User: The target is N-acetylmuramoyl-L-alanine amidase from candidate division TA06 bacterium.
Target sequence: MKTKWIKSPNCDERECECISMIVIHYTALSLSETIKRFKDKNSEASAHYIIDRDGSITQMVKDEKKAWHAGESEFEGKSHVNGFSIGIELVNWGPLRKKGGRFYTWKNDWSEPYDGETPVISKDGCWQPFSEEQYESLVQLMKTLLRRYPSITRERIKGHCDLCVPRGRKIDPGDAFDWGKVLGAVFT
Starting binder: MVKVINIRPLPNNTVALYFEDENGDIFMERALKQKINGKDKFYLHNFPDDYKDGKFLTIEEIEEFFSR

In silico complex, binder last:
């Protein structure tokens, strides 16, 4: 597994907490925009890993340091999920607007329709799919992390939507993310 | 130009907001709904996390944003 290192300043100490959780996000930004955001001290945001559409992995925060990815958060009664988790960002627009037979990203440029992969349609939305290369890299990364951090169990690999406060504030990784595929591959 | 024409409740105090533009085309946005200072405000899921303190917006503010 090959990773590129680009340091984010948006990190600090975990204060003696064990790494016991993986949190999956989408970026709603390109890889380059995400890197720029995570290098900007004023954004006060970062993640440990970013996985681009081609499966390339960029690491921006060392595992042992706290990345700033979960925001207001709680899991199983414990707040501040950043302190005990690894944040993984998948380059993906997330939800897409459907209007006039076309699809659009959040950037609200009606002259610039979405021109990517066929969206995944769910009951309440349209979503950019994740690439096969992203799934392959994610599975490989997760297997590495599970060997390194045995406190990470199947039940502690969650989406940002599962731990945000209040629930409903975040929706990532969204309805296009195939949990069965990922967890099935990691735990076989 | 863009107006909210329907609001459908969803779980976890979220809603689907339906908008119609001047051409009659309809689109939907999901949002977290909260009452803030006596007014209903909405946190749109499809905005970047770093959208400033204005992430909770009134219907009028959201209509104005999409009418740009």
């Amino acid at each position: 597994m090959k990773t590129k290192w680009i340091k984010s300043p948006n990190c600090d100490e975990r204060e003696c907490e064990c790494i016991s959780m993986i949190v999956i996000h989408y970026t709603a930004l390109s890889l380059s925009e995400t890197i720029k955001r995570f290098k900007d001290k004023n954004s006060e945001a970062s993640a440990h890993y970013i996985i681009d559409r081609d499966g390339s992995i960029t690491q921006m925060v060392k595992d042992e340091k706290k990345a700033w990815h979960a925001g207001e958060s709680e899991f199983e009664g414990k707040s501040h999920v950043n302190g005990f988790s690894i944040g993984i960002e998948l380059v993906n627009w997330g939800p897409l607007r459907k209007k006039g037979g076309r699809f659009y990203t959040w950037k609200n440029d009606w002259s610039e329709p979405y021109d990517g992969e066929t969206p995944v349609i769910s009951k309440d939305g349209c979503w950019q799919p994740f690439s096969e290369e992203q799934y392959e890299s994610l599975v490989q990364l997760m297997k590495t992390l599970l060997r390194r951090y045995p406190s990470i169990t199947r039940e502690r690999i969650k989406g940002h939507c599962d731990l945000c406060v209040p629930r409903g504030r975040k929706i990532d990784p969204g309805d296009a993310f195939d949990w069965g595929k990922v967890l099935g591959a990691v735990f076989t | 130009m863009v107006k909210v024409i329907n609001i459908r409740p969803l779980p976890n105090n979220t809603v689907a907001l339906y908008f119609e533009d001047e051409n009659g085309d309809i689109f939907m946005e999901r949002a977290l709904k909260q009452k803030i200072n006596g007014k209903d405000k909405f946190y749109l899921h499809n905005f970047p996390d770093d959208y400033k303190d204005g992430k909770f917006l009134t219907i009028e503010e959201i209509e104005e944003f999409f009418s740009r």
The structures and binding effects discussed here are all inferred by computation; none has been observed. Round one puts asparagine in place of Asp25 and lysine in place of Glu29, both in the binder's third strand. What did the old residues touch, and what follows?

Model: Asp25 lies against the target's Lys99 and Gly100, while Glu29 forms a salt bridge with its Arg97. Predicted binding is greatly reduced, so the starting design remains the incumbent. The model finds no reliable placement for either new residue. A likely reason is charge: lysine at 29 would face Arg97 with the same sign.

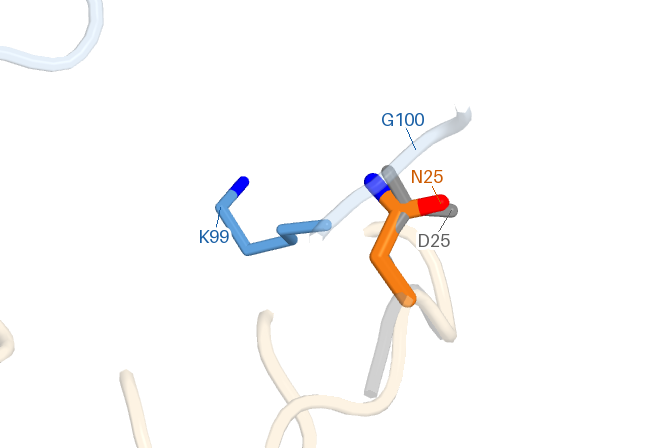
Asparagine in place of binder Asp25 (old side chain gray, new one orange), laid onto the earlier pose near target Lys99 and Gly100 (blue). Throughout, dashed lines are the polar contacts of just the one model drawn; the discussion ignores those that don't recur across predictions.

User: Next, threonine in place of Asp25, with isoleucine in place of Phe65 in the helix?

Model: Asp25 has the contacts just described; Phe65 has no steady contact with the target. The pair is computed to be strongly unfavorable, and the incumbent stays. Thr25 still touches Lys99 but not Gly100, and Ile65 gains nothing. Losing a negative charge beside Lys99 may contribute, though the two mutations can't be separated.

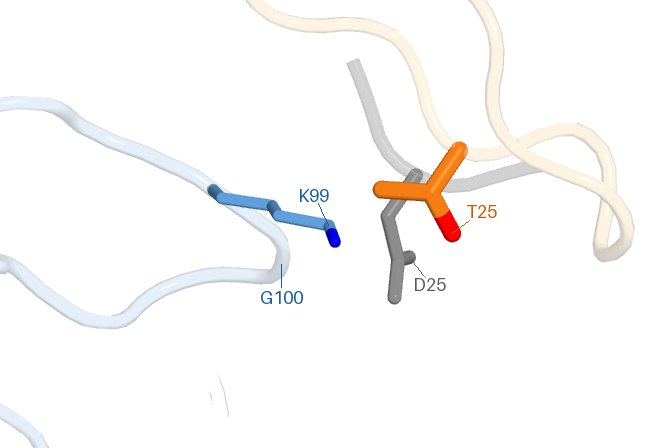
Threonine in place of binder Asp25, with target Lys99 and Gly100.

User: What about phenylalanine in place of Gln34, late in strand three, and tyrosine in place of Phe66 in the helix?

Model: Gln34 only grazes the target's Pro166, whereas Phe66 rests against Arg97. Together the changes bring a large drop in predicted binding, and the incumbent is kept. Neither new side chain is placed with confidence, so the contacts offer no explanation.

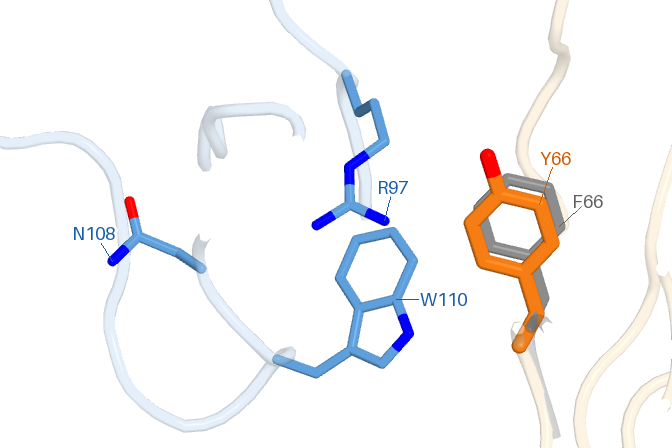
Tyrosine in place of binder Phe66, with target Arg97, Asn108 and Trp110.

User: Then valine in place of Arg8, in the first strand, and leucine in place of Arg30, in the third?

Model: Arg8 has a salt bridge with the target's Asp124. Arg30 makes slight contact with Asp124, Trp127, Ile171 and Asp175. Predicted binding falls steeply; the incumbent is unchanged. The model can't settle where the new residues go. Probably the loss of two positive charges near acidic Asp124 hurts, but the round doesn't show which arginine matters more.

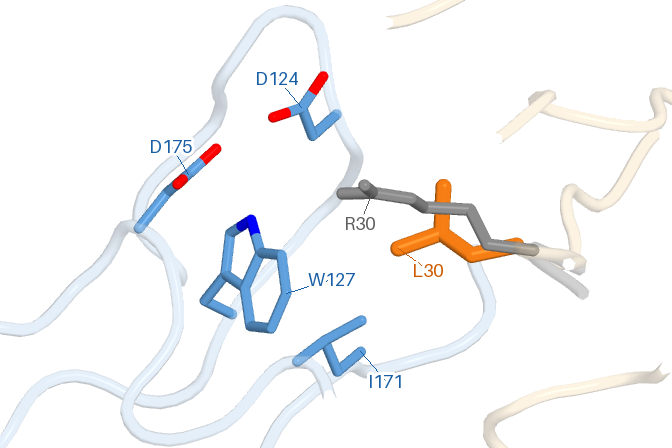
Leucine in place of binder Arg30, with target Asp124, Trp127, Ile171 and Asp175.

User: Serine in place of Asn12, in a loop, with histidine in place of Phe65?

Model: Asn12 lies against the target's Arg167, and Phe65 still has no steady partner. This pair is computed to be unfavorable, though less drastically than the earlier ones, and it isn't carried forward. Ser12 only skims Arg167 and Gly168, and His65 only skims Asn108. Serine's shorter side chain may simply reach less of Arg167.

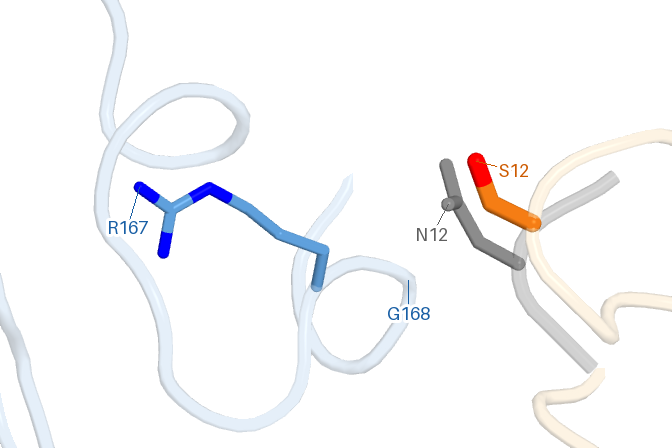
Serine in place of binder Asn12, with target Arg167 and Gly168.

User: Now two strand-three mutations: tyrosine in place of Arg30 and glutamate in place of Leu32?

Model: Arg30 has its slight contacts around Asp124, and Leu32 covers the target's Gly168 and Arg169. Predicted binding is much reduced, leaving the incumbent in place. No dependable position emerges for either residue. Arg30's positive charge is lost again near Asp124, which may be part of the problem; the effect of Glu32 alone is unknown.

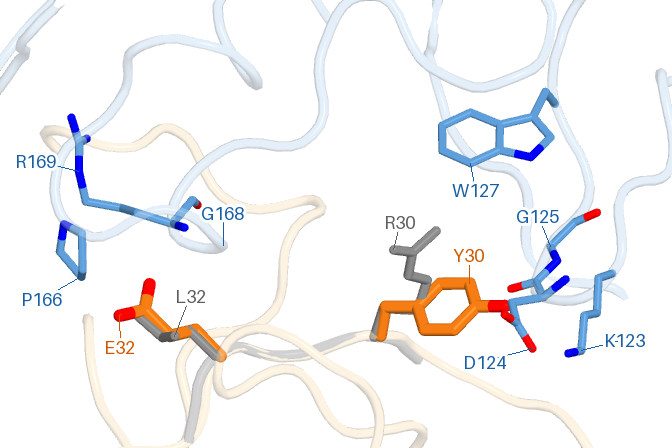
Tyrosine in place of binder Arg30 and glutamate in place of Leu32, laid onto the earlier pose, with target Asp124, Gly168 and Arg169.

User: Isoleucine in place of Leu10, in strand one, and tyrosine in place of Phe27, in strand three?

Model: Leu10 brushes Asp124. Phe27 sits against the target's Arg97, Lys99 and Trp110. The combination is computed to be highly unfavorable, and the incumbent holds. Ile10 touches Asp124 more firmly, while Tyr27 keeps Lys99 and Trp110 but loses Arg97. That one lost contact hardly accounts for so large a drop.

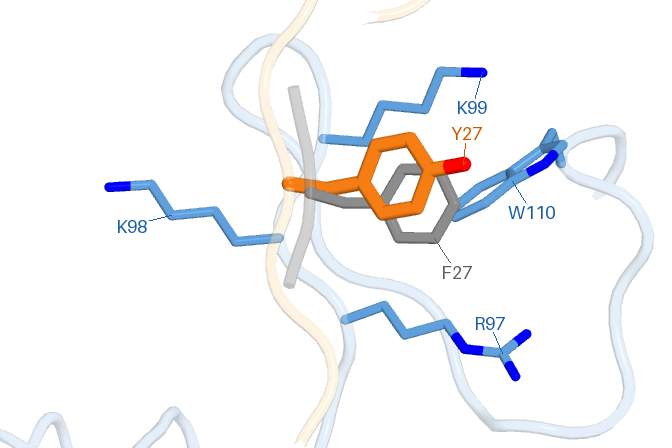
Tyrosine in place of binder Phe27, with target Arg97, Lys99 and Trp110.

User: And aspartate in place of both Asn12 and Phe27?

Model: Asn12 touches Arg167, and Phe27 has the three contacts just named. Predicted binding is again far lower, so nothing is carried forward. Both aspartates lack a trustworthy placement. At position 27, a small charged group probably can't replace an aromatic ring against Trp110.

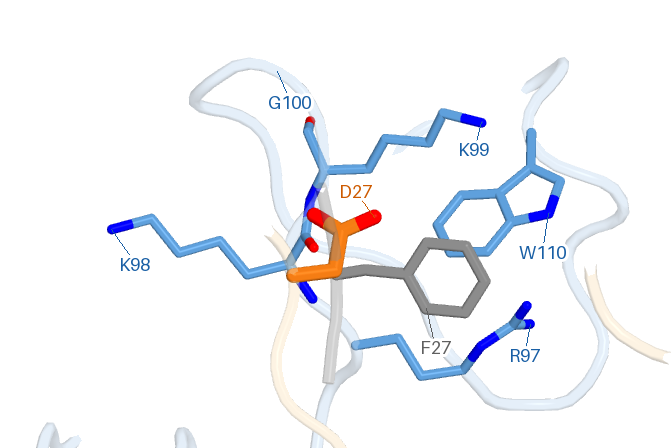
Aspartate in place of binder Phe27, with target Arg97, Lys99 and Trp110.

User: Proline in place of Met28, in strand three, and glutamine in place of Asn46, in a loop?

Model: Met28 makes faint contact with the target's Asp124 and Gly125; Asn46 lies against Pro95 and Trp106. Predicted binding is sharply reduced, and the incumbent survives. The model loses confidence in both positions. Proline often disrupts strands, which makes it a suspect, but Gln46 hasn't been cleared.

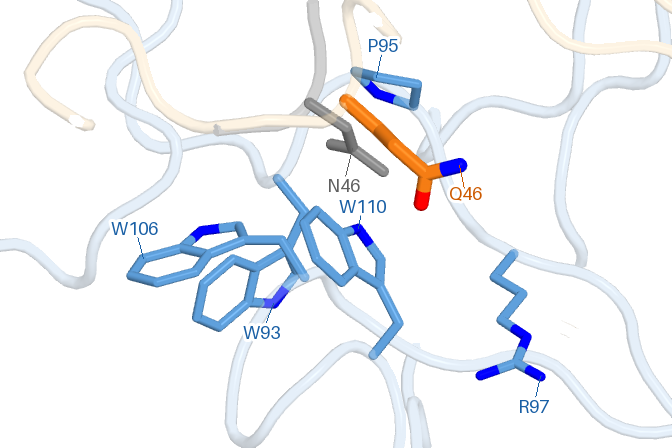
Glutamine in place of binder Asn46, with target Pro95 and Trp106.

User: Glutamate in place of Ile26 and phenylalanine in place of Leu32, both in strand three?

Model: Ile26 barely reaches the target's Lys98 and Lys99, and Leu32 covers Gly168 and Arg169. Predicted binding is improved, so both mutations enter the new incumbent. Glu26 touches the lysines as lightly as before, while Phe32 adds Pro166 to its contacts. The larger aromatic surface may help, as may a negative charge near two lysines; the round can't divide the credit.

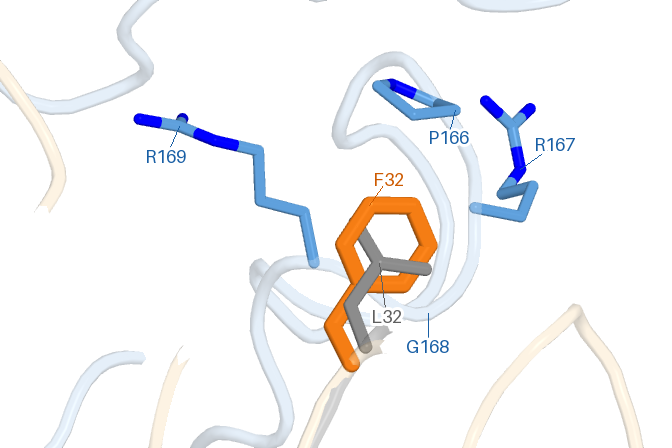
Phenylalanine in place of binder Leu32, with target Pro166, Gly168 and Arg169.

User: On that incumbent, glutamate in place of Asp25 and tyrosine in place of Arg30?

Model: Asp25 now touches Lys99 alone, and Arg30 lies against Asp124. The pair is computed to be very unfavorable, and the incumbent stays. Glu25 keeps Lys99, and Tyr30 touches both Asp124 and Gly125. Elsewhere, Phe47 gains Arg97 and Asp50 a salt bridge with Arg37, but Asn12 and Thr14 lose Arg167 and Gly168. Keeping a negative charge at 25 is evidently not enough here; the loss of Arg30's charge is one possible cause.

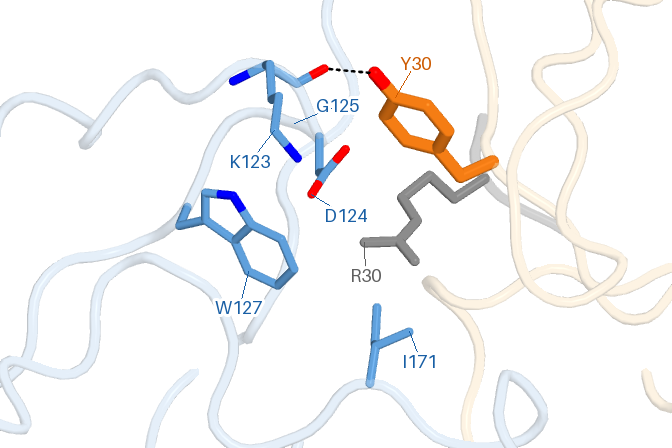
Tyrosine in place of binder Arg30, with target Asp124 and Gly125.

User: Aspartate in place of Asn12, this time with tryptophan in place of Phe27?

Model: Asn12 lies against Arg167, and Phe27 against Lys99 and Trp110. Predicted binding is essentially unchanged, so the incumbent keeps its own residues. Asp12 still touches Arg167, and Trp27 meets Arg97 as well as Lys99 and Trp110. Another large aromatic group seems able to fill this place.

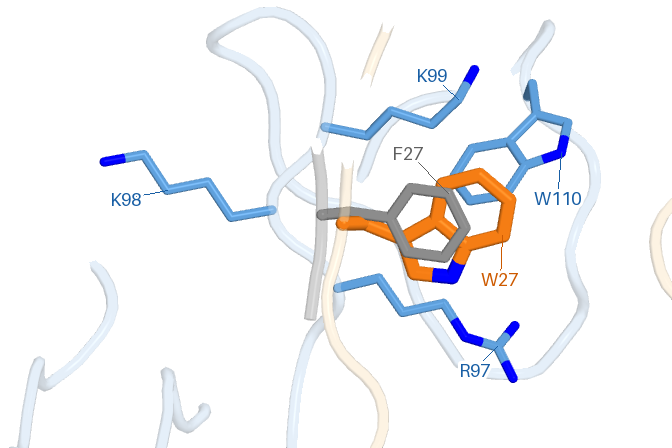
Tryptophan in place of binder Phe27, with target Arg97, Lys99 and Trp110.

User: Methionine in place of Glu29, and leucine back in place of Phe32?

Model: Glu29 has its salt bridge with Arg97; Phe32 covers Pro166, Gly168 and Arg169. Predicted binding drops heavily, and neither mutation is kept. No firm placement is found for either residue. Since Leu32 was placed well in the starting design, losing Glu29's charge opposite Arg97 is the likelier trouble, though this isn't isolated.

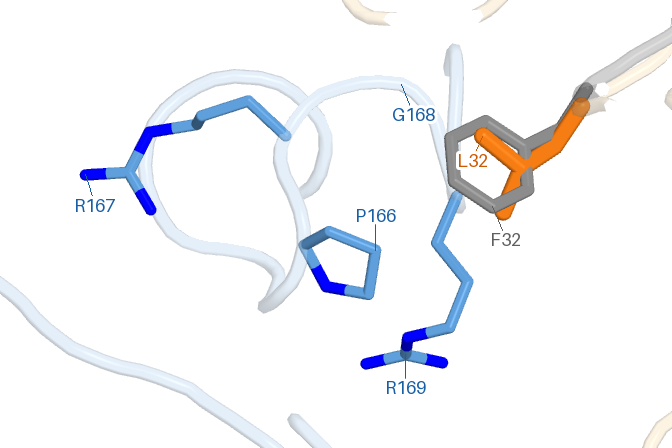
Leucine in place of binder Phe32, with target Pro166, Gly168 and Arg169.

User: In the loop, isoleucine in place of Asn46 and glutamine in place of Phe47?

Model: Asn46 touches Pro95 and Trp106, and Phe47 has no steady contact. Predicted binding is about level with the incumbent, which therefore stays. Ile46 adds Leu96 and Arg97 to its contacts, and Gln47 grazes Trp106. More contacts don't bring a better prediction here, and the model doesn't show why.

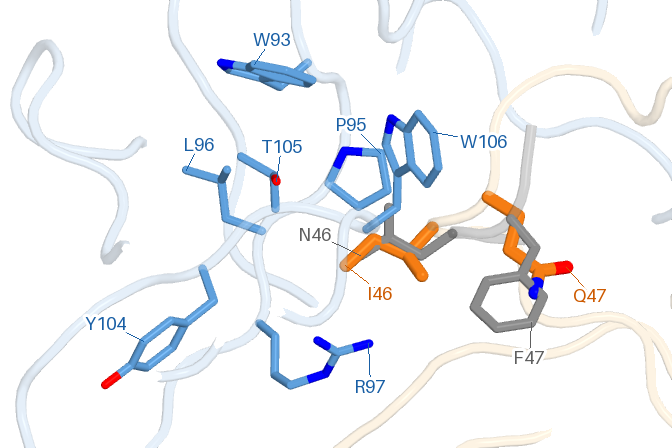
Isoleucine in place of binder Asn46 and glutamine in place of Phe47, with target Pro95, Leu96, Arg97 and Trp106.

User: Alanine in place of Asn46, with glutamate in place of Asp49 in the same loop?

Model: Asn46 has the same two contacts, and Asp49 currently has no steady one. The pair is computed to be favorable, and both mutations join the new incumbent. Ala46 gives up Pro95 but keeps Trp106, while Glu49 forms salt bridges with the target's Arg169 and Lys170. Glutamate's longer acidic side chain probably reaches them better, though Ala46 may also contribute.

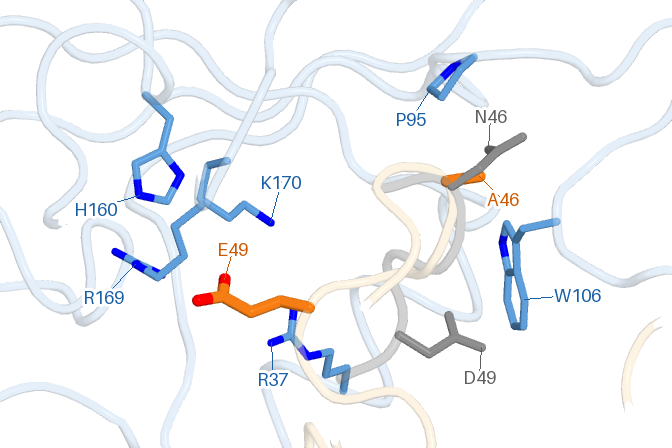
Alanine in place of binder Asn46 and glutamate in place of Asp49, the old binder laid onto the new pose, with target Trp106, Arg169 and Lys170.

User: Serine in place of Arg30 and arginine in place of Ala46?

Model: Arg30 lies against Asp124, and Ala46 against Trp106. Predicted binding is strongly reduced, and the incumbent stands. Ser30 merely grazes Ile171. Arg46 bonds to Trp106's backbone but sits close to Arg97, where like charges should repel. Pro48 also loses Leu29, and Phe65 loses Asn108.

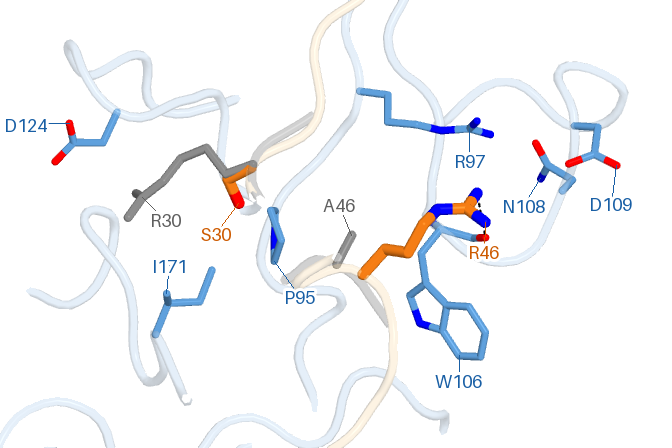
Serine in place of binder Arg30 and arginine in place of Ala46, with target Arg97, Trp106, Asp124 and Ile171.

User: Which design is the overall best?

Model: The incumbent with Glu26, Phe32, Ala46 and Glu49. Its predicted binding is far better than the starting design's.
Final binder: MVKVINIRPLPNNTVALYFEDENGDEFMERAFKQKINGKDKFYLHAFPEDYKDGKFLTIEEIEEFFSR

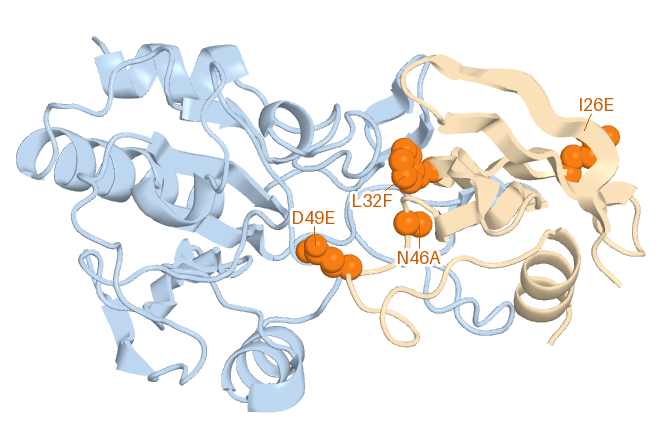
The whole final complex, target pale blue and binder pale orange, with the side chains that differ from the start as orange spheres.

User: So what does this target want from a binder?

Model: The predictions favor acidic side chains facing its basic patches: Glu29 opposite Arg97, Asp21 and Asp25 by Lys99, Asp50 at Arg37, and Glu49 at Arg169 and Lys170. Every replacement tried at 25 or 29 fares much worse, but always alongside another mutation. Near acidic Asp124, they favor keeping Arg30: leucine, tyrosine and serine all accompany large losses, again never alone.

Position 27 calls for a large aromatic side chain against Trp110. Phenylalanine and tryptophan look interchangeable, aspartate looks poor, and tyrosine's poor result is clouded by its partner. Position 32 suits a hydrophobic residue over Pro166, Gly168 and Arg169, perhaps best an aromatic one. At 46, by Trp106, small alanine sits in the best design and isoleucine is tolerated, while arginine near Arg97 is a risk.

What to avoid, then, is positive charge facing Arg97, loss of the acidic partners, and proline within strand three, the last resting on a single paired test.